Substitutions in a minibinder against a PqqD family protein

The target is a PqqD family protein from Rhodobacterales.

Target sequence: MKLSLHDIIEKREHQLEADIGPETLMMRVESGHYFSVEETGQAIWRSIEGSTSVSGIIDLLLAEYDVDRGICEVQTMSFLNDLLDHGLIIRVGTNETLSGSGE

Starting binder sequence: NNLIKRFLVSSKGKSGGDPDLGPYFVIIEMDDNLSIEELRRLIKIYEKKIEEAEKNPKESGVSKEQLQDYKRYVKLYEFEIIKLELQQ

The predicted pose of the binder on its target:
Amino acid sequence: MKLSLHDIIEKREHQLEADIGPETLMMRVESGHYFSVEETGQAIWRSIEGSTSVSGIIDLLLAEYDVDRGICEVQTMSFLNDLLDHGLIIRVGTNETLSGSGE
Amino acid sequence: NNLIKRFLVSSKGKSGGDPDLGPYFVIIEMDDNLSIEELRRLIKIYEKKIEEAEKNPKESGVSKEQLQDYKRYVKLYEFEIIKLELQQ
Repeated sequence: MKLSLHDIIEKREHQLEADIGPETLMMRVESGHYFSVEETGQAIWRSIEGSTSVSGIIDLLLAEYDVDRGICEVQTMSFLNDLLDHGLIIRVGTNETLSGSGE
Repeated sequence: NNLIKRFLVSSKGKSGGDPDLGPYFVIIEMDDNLSIEELRRLIKIYEKKIEEAEKNPKESGVSKEQLQDYKRYVKLYEFEIIKLELQQ
């Protein structure tokens, strides 16, 4: 199931990681599969600290990069869905308080 | 220098010549024909290349991109040894 802007994510445990300057190398212990992220992908990976909202990541990127919001959302969510599909992150909740229910 | 970084990333060839847009991650296909002994030999070779390049950067002729490659190879081979040891 694909992520939404309101989803809350975390990095999955049991991964080996090594920072090699502008690049982070990763291996999932359970599958033995290898991954690398760099540049903007490394920045996104580093922004996931504990429980992190997808929209929060987008806001951080828009503050740091000169990019259209629509492009940032599409490309960042595509990247996060790839991480989800390969088990590098997990969905841990959804920010339901923003749905606008009355008091 | 620049206050706002560019959001575009250069492509990394999973298959050469395909441009990528935006952030992406790379899936790395490891050569699974290497023994732990061969991996240790490769690690020692690349560690020496890194050491020489960092001690004598001008004389080594090693580019920043090559140095990054050497460091990546060492970590990949270290992880592969861990993977193989877990399979025993």

Every structure and every conclusion about binding here comes from computational prediction, not measurement.

Round 1 makes two binder substitutions in the starting design, our initial reference: F7W and E80L. F7, on strand 1, touches target T40, L61, Y65, V67, C72 and Q75, while E80, on helix 2, hydrogen-bonds to target Y34. Predicted affinity decreases. W7 keeps the same neighbors and hydrogen-bonds to Q75, but L80 only grazes target M27 and Y34. Either substitution could be responsible, and neither is kept.

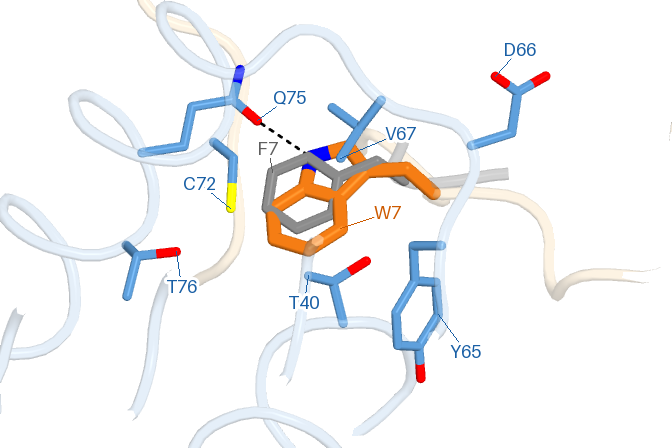
F7W beside target T40, Y65, V67 and Q75, with the old side chain gray, the new one orange and target residues blue. Only one of the repeated predictions is pictured each time, with dashes for its possible hydrogen bonds; a bond that most other predictions lack is treated as absent in the text.

Round 2 tries L76F on helix 2, where the leucine rests against target L25 and Y34. The prediction is a worse binder. The ring reaches the same residues, but binder E80 loses its backbone hydrogen bond to Y34, suggesting that the extra bulk disturbs the fit nearby.

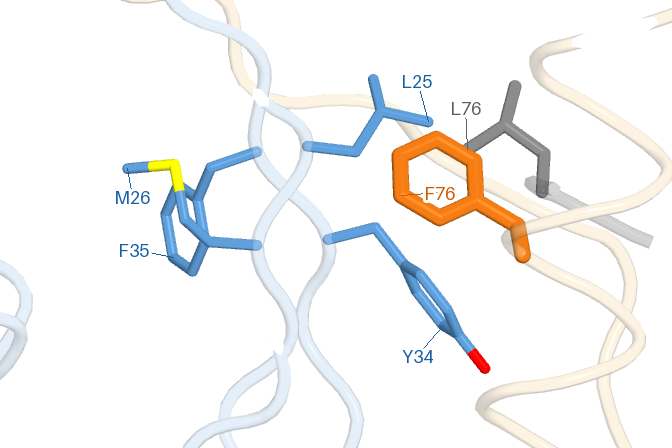
L76F with target L25, M26, Y34 and F35.

Round 3 pairs V26L with F79L. Binder V26, on strand 2, forms a backbone hydrogen bond with target S36, and binder F79, on helix 2, covers target L16, E17, L25, M26, M27 and Y34. With both introduced, we expect looser binding. L26 preserves the backbone bond, but of those six residues L79 retains only L16 and Y34. Leucine may be too small for this broad patch, although V26L could also contribute.

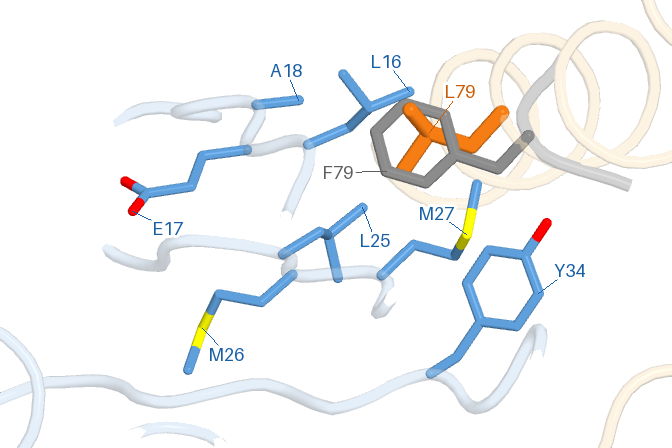
F79L with target L16, E17, L25, M26, M27 and Y34.

Round 4 combines R6I with F79W. Binder R6, on strand 1, only brushes target T40 and Y65, while F79 covers the patch just described. Binding is predicted to persist essentially unchanged. I6 makes no lasting contact, and W79 keeps the whole patch and adds target A18, though binder K75 and I82 each lose a contact. The site seems to accept a larger aromatic ring without clear benefit, so the reference stays.

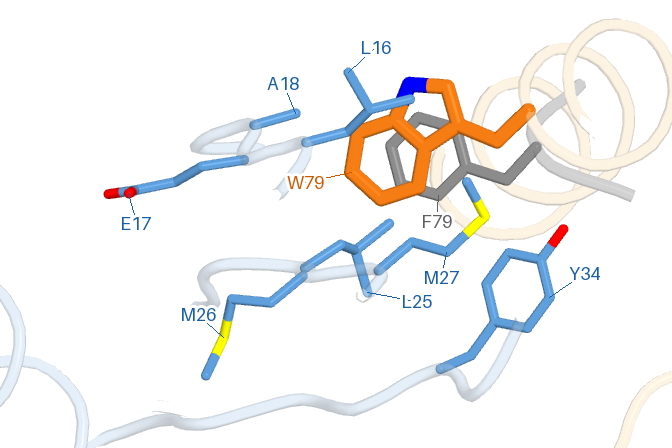
F79W with target L16, A18, L25, M27 and Y34.

Round 5 makes E80I alone, replacing the glutamate that hydrogen-bonds to target Y34. Modelled recognition of the target is poorer. I80 lies against Y34 without those bonds. Their loss need not be the cause, since a bulky, branched, nonpolar side chain may simply fit badly here.

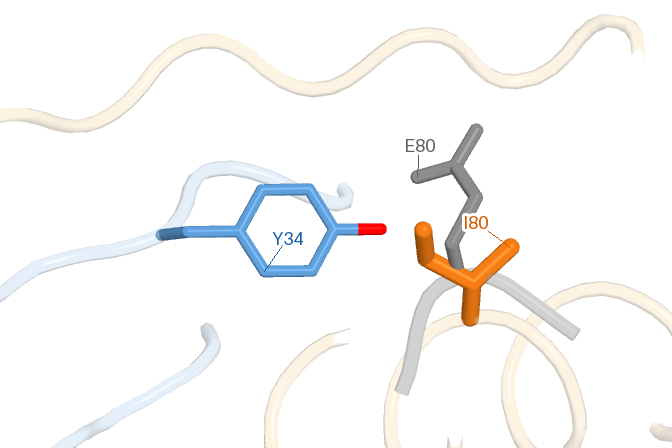
E80I beside target Y34.

Round 6 introduces F25H on strand 2, where the phenylalanine sits among target F35, F79, D82, L83 and H86. We flag this variant as much looser than the reference in the prediction. The binder settles differently, and H25 touches target V37, F79 and D82, leaving F35, L83 and H86 behind. A polar ring is probably a poor match for this largely hydrophobic pocket.

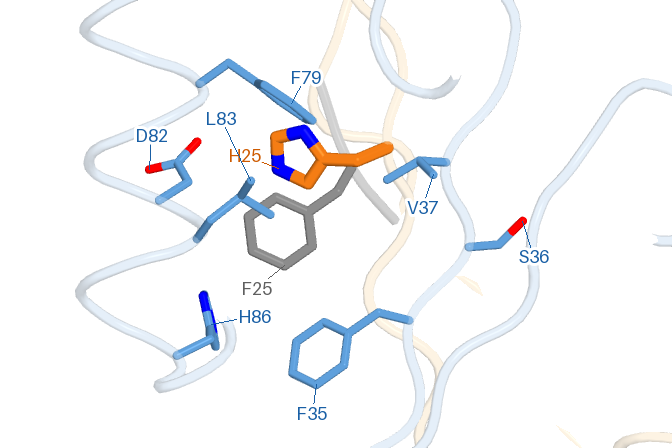
F25H with target F35, V37, F79, D82, L83 and H86.

Round 7 combines L76F with F79N, changing two helix 2 residues that both touch target L25 and Y34. Predicted affinity falls sharply. The binder cannot be placed reliably, so there are no new contacts to read. L76F is already unfavorable alone, and a small polar asparagine likely adds to the damage by leaving the hydrophobic patch uncovered.

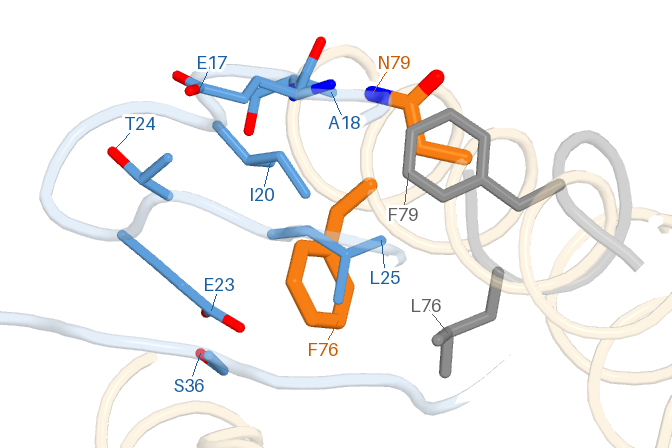
F79N and L76F overlaid on the reference pose, near target A18, I20, E23 and L25.

Round 8 makes F25K and I27R on strand 2. Binder F25 occupies the pocket by target F35 and L83, and I27 touches target F35 and H86. The model gives a far worse binder. The chain repositions, with K25 forming a salt bridge to target E38 and R27 scarcely reaching target Y34. Binder P23 also loses target T40, I44 and Q75. The two charges probably avoid the nonpolar surface, though their effects cannot be separated.

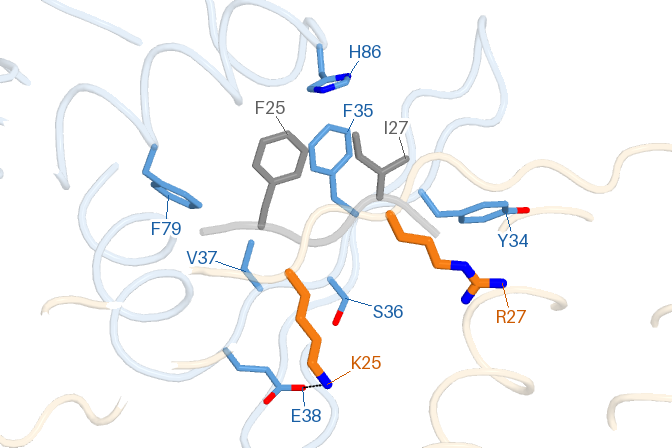
F25K and I27R with target Y34, F35, S36, E38 and H86.

Round 9 joins F25H to F79Q, altering the binder rings that face target F35 and L83 on one side and target L16 and M27 on the other. We should expect much looser binding. No dependable placement emerges. F25H alone is already very costly, so this says little about glutamine itself.

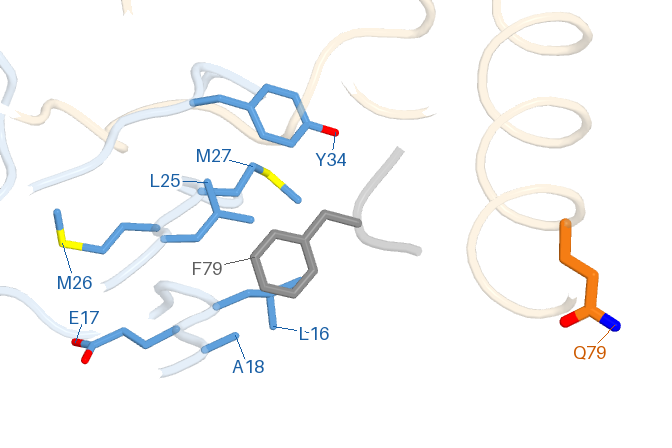
F79Q overlaid on the reference pose, near target L16, L25, M27 and Y34.

Round 10 tries F25L, again replacing the ring among target F35, F79, D82, L83 and H86. Predicted binding improves. L25 gives up target F79, keeps the others and reaches target L88, while binder V26 and I28 gain contacts with target S36 and F35. A smaller side chain that remains hydrophobic may let the strand sit closer. This design becomes the reference.

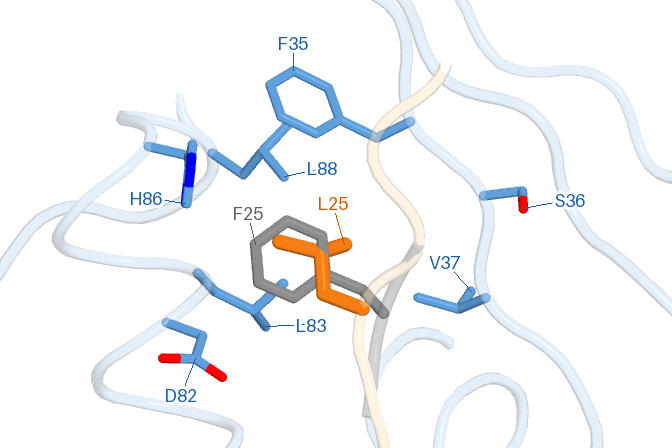
F25L with target F35, D82, L83, H86 and L88.

Round 11 combines L25F with Q68N. Binder L25 fills the pocket just described, and Q68, on helix 2, touches target P22 and hydrogen-bonds to E23 and the I20 backbone. Computed recognition is poorer. F25 resumes its earlier contacts, while the shorter N68 keeps P22 but loses both hydrogen bonds. Undoing round 10 could explain the result, so the cost of Q68N remains uncertain.

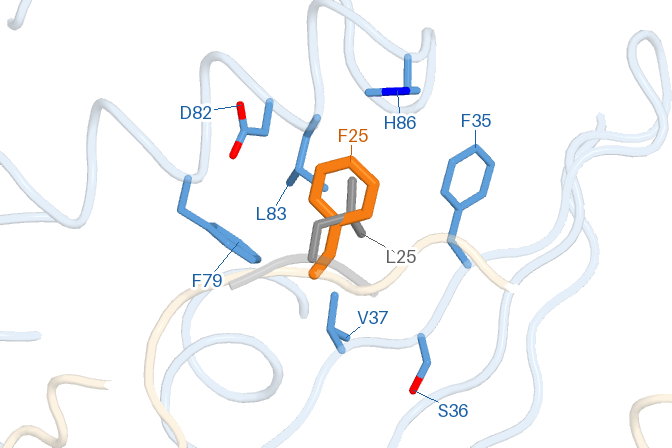
L25F with target F35, F79, D82, L83 and H86.

Round 12 makes G22P and K83R. Binder G22, in the loop before strand 2, skims target Q75, and K83, on helix 2, touches target M27 and G32. We flag the pair as probably tighter than the reference. P22 rests against Q75, R83 keeps only M27, and binder V9 gains target D82. Proline may stiffen the loop helpfully, but neither substitution is tested alone. Both pass into the new reference.

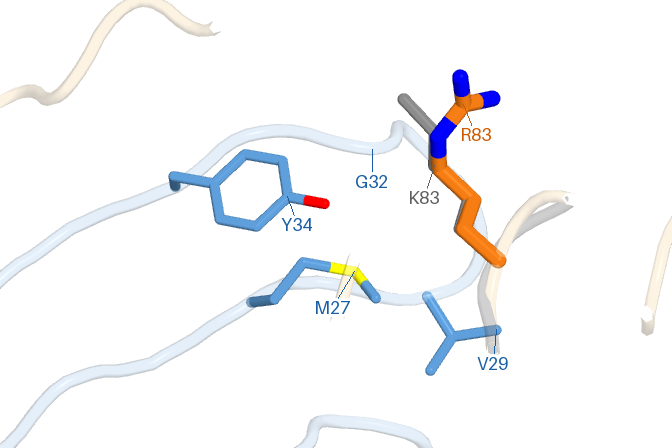
K83R with target M27, V29, G32 and Y34.

Round 13 introduces S11Y on strand 1, where the serine has no consistent target contact. Predicted affinity decreases. Y11 meets target T40, Y65, V67 and C72 and hydrogen-bonds to T76, while binder V9 loses target D82. The added contacts do not explain the decline, though accommodating the ring may pull this segment out of a preferable position.

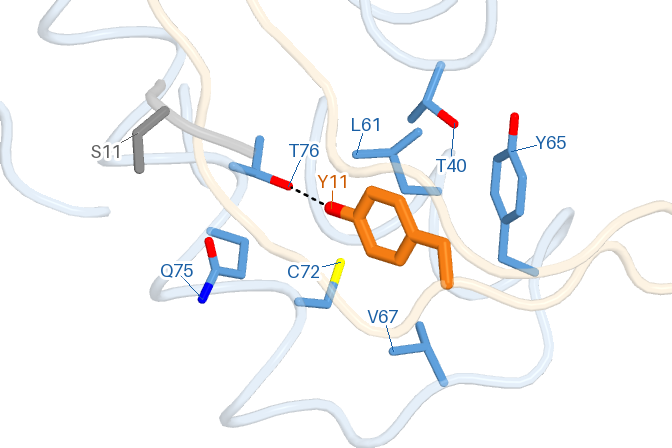
S11Y near target T40, Y65, V67, C72 and T76, with the old binder overlaid on the new pose.

Round 14 pairs S11Y with P23M. Binder S11 has no regular partner, while P23, on strand 2, touches target T40, I44, Q75 and F79. The prediction is a better binder. M23 keeps these contacts and adds target T76. Y11 now lies along target S78, F79 and D82, with a hydrogen bond to D82 and a backbone one to Q75.

Comparison with round 13 shows that P23M makes the difference when tyrosine is present, although it is never tried alone. Methionine may fill the space by T76 and so favor the other site for Y11. Both substitutions enter the reference.

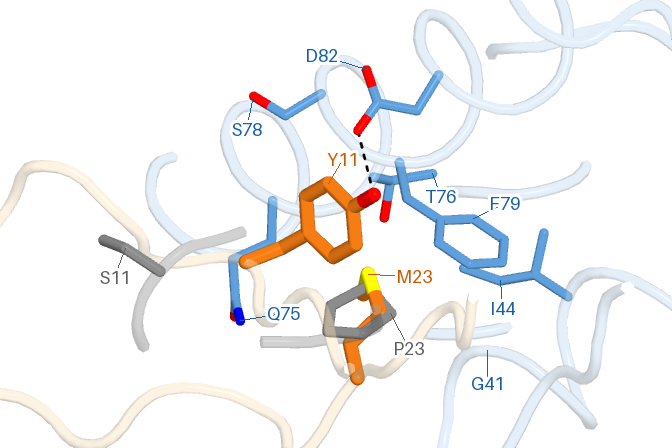
P23M and S11Y with target I44, Q75, T76, S78, F79 and D82.

Round 15 makes E80G, removing the side chain that hydrogen-bonds to target Y34. We expect roughly steady binding. G80 makes only faint contact with Y34, and binder R83 gains target G32. The hydrogen bonds thus appear dispensable, which points to poor fit as the problem with isoleucine in round 5. The reference keeps E80.

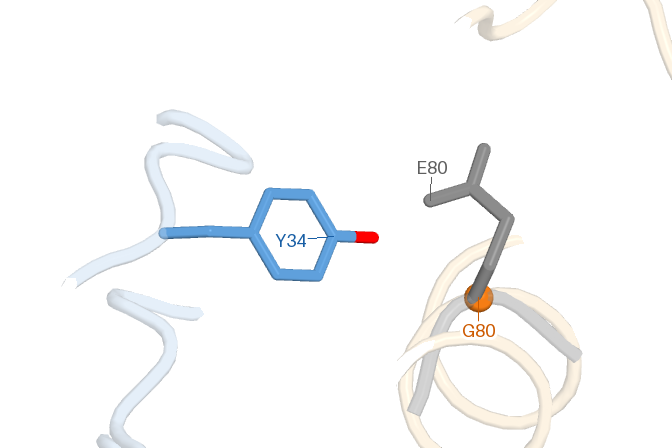
E80G beside target Y34.

Round 16 combines Y11P with E80Q. Binder Y11 engages target Q75, S78, F79 and D82, and E80 bonds to target Y34. Binding is predicted to deteriorate. P11 has no stable contact, whereas Q80 retains a hydrogen bond to Y34. Since position 80 tolerates even glycine, losing the tyrosine is the likelier cause, though it is not isolated.

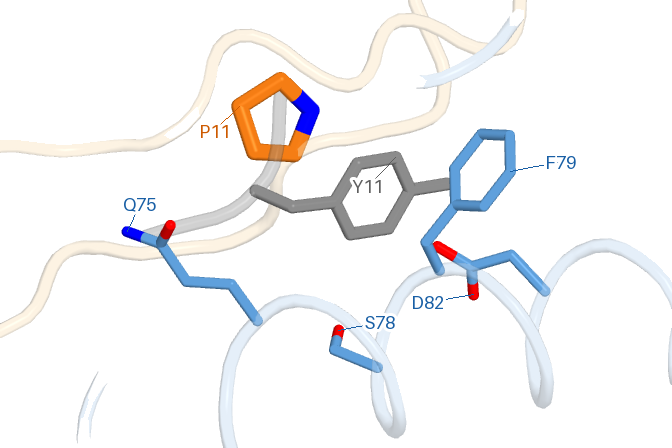
Y11P with target Q75, S78, F79 and D82.

Round 17 makes V9T and G13I. Binder V9, on strand 1, lightly touches target D82, and G13, in the following loop, skims target I71, V74 and Q75. Modelled recognition is far poorer. T9 has no persistent contact, I13 ends up loosely near target D82 and H86, and binder Y11 loses S78 and its bond to Q75. The loop may need glycine's flexibility to position Y11, but V9T could share the blame.

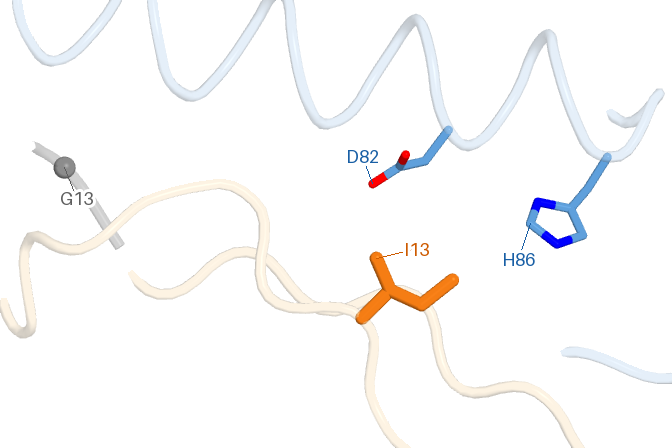
G13I near target D82 and H86, with the old binder overlaid on the new pose.

The best design overall is that of round 14, carrying S11Y, G22P, P23M, F25L and K83R. Its interface is modelled with confidence, and its predicted binding is far better than that of the starting design.

Final binder sequence: NNLIKRFLVSYKGKSGGDPDLPMYLVIIEMDDNLSIEELRRLIKIYEKKIEEAEKNPKESGVSKEQLQDYKRYVKLYEFEIIRLELQQ

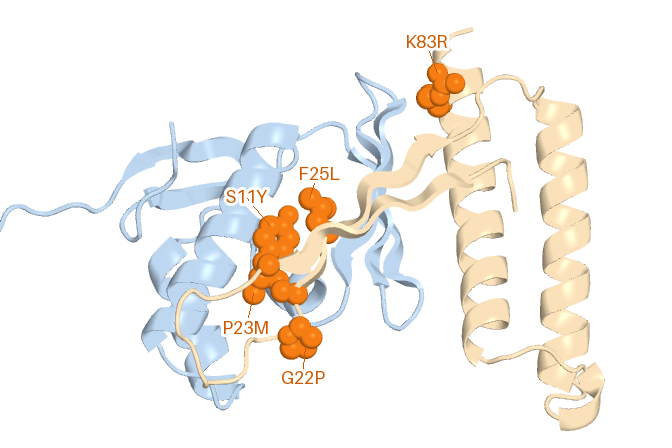
The whole final complex, with the target pale blue, the binder pale orange and side chains that differ from the start as orange spheres.

The predictions favor a binder whose strand 2 pairs with the target backbone at Y34, S36 and E38 and presents hydrophobic side chains. Leucine suits binder position 25, facing target F35, F79 and L83, with I27 alongside. Methionine at 23, by target I44 and T76, works together with tyrosine at 11, by target S78 and D82.

On helix 2, they favor a large aromatic residue at binder position 79, covering target L16, L25, M27 and Y34, and leucine over phenylalanine at 76. Position 80 accepts glutamate or glycine better than isoleucine. They disfavor polar or charged residues at 25 and, less certainly because other substitutions came with them, smaller residues at 79, a charge at 27 and bulk at 13.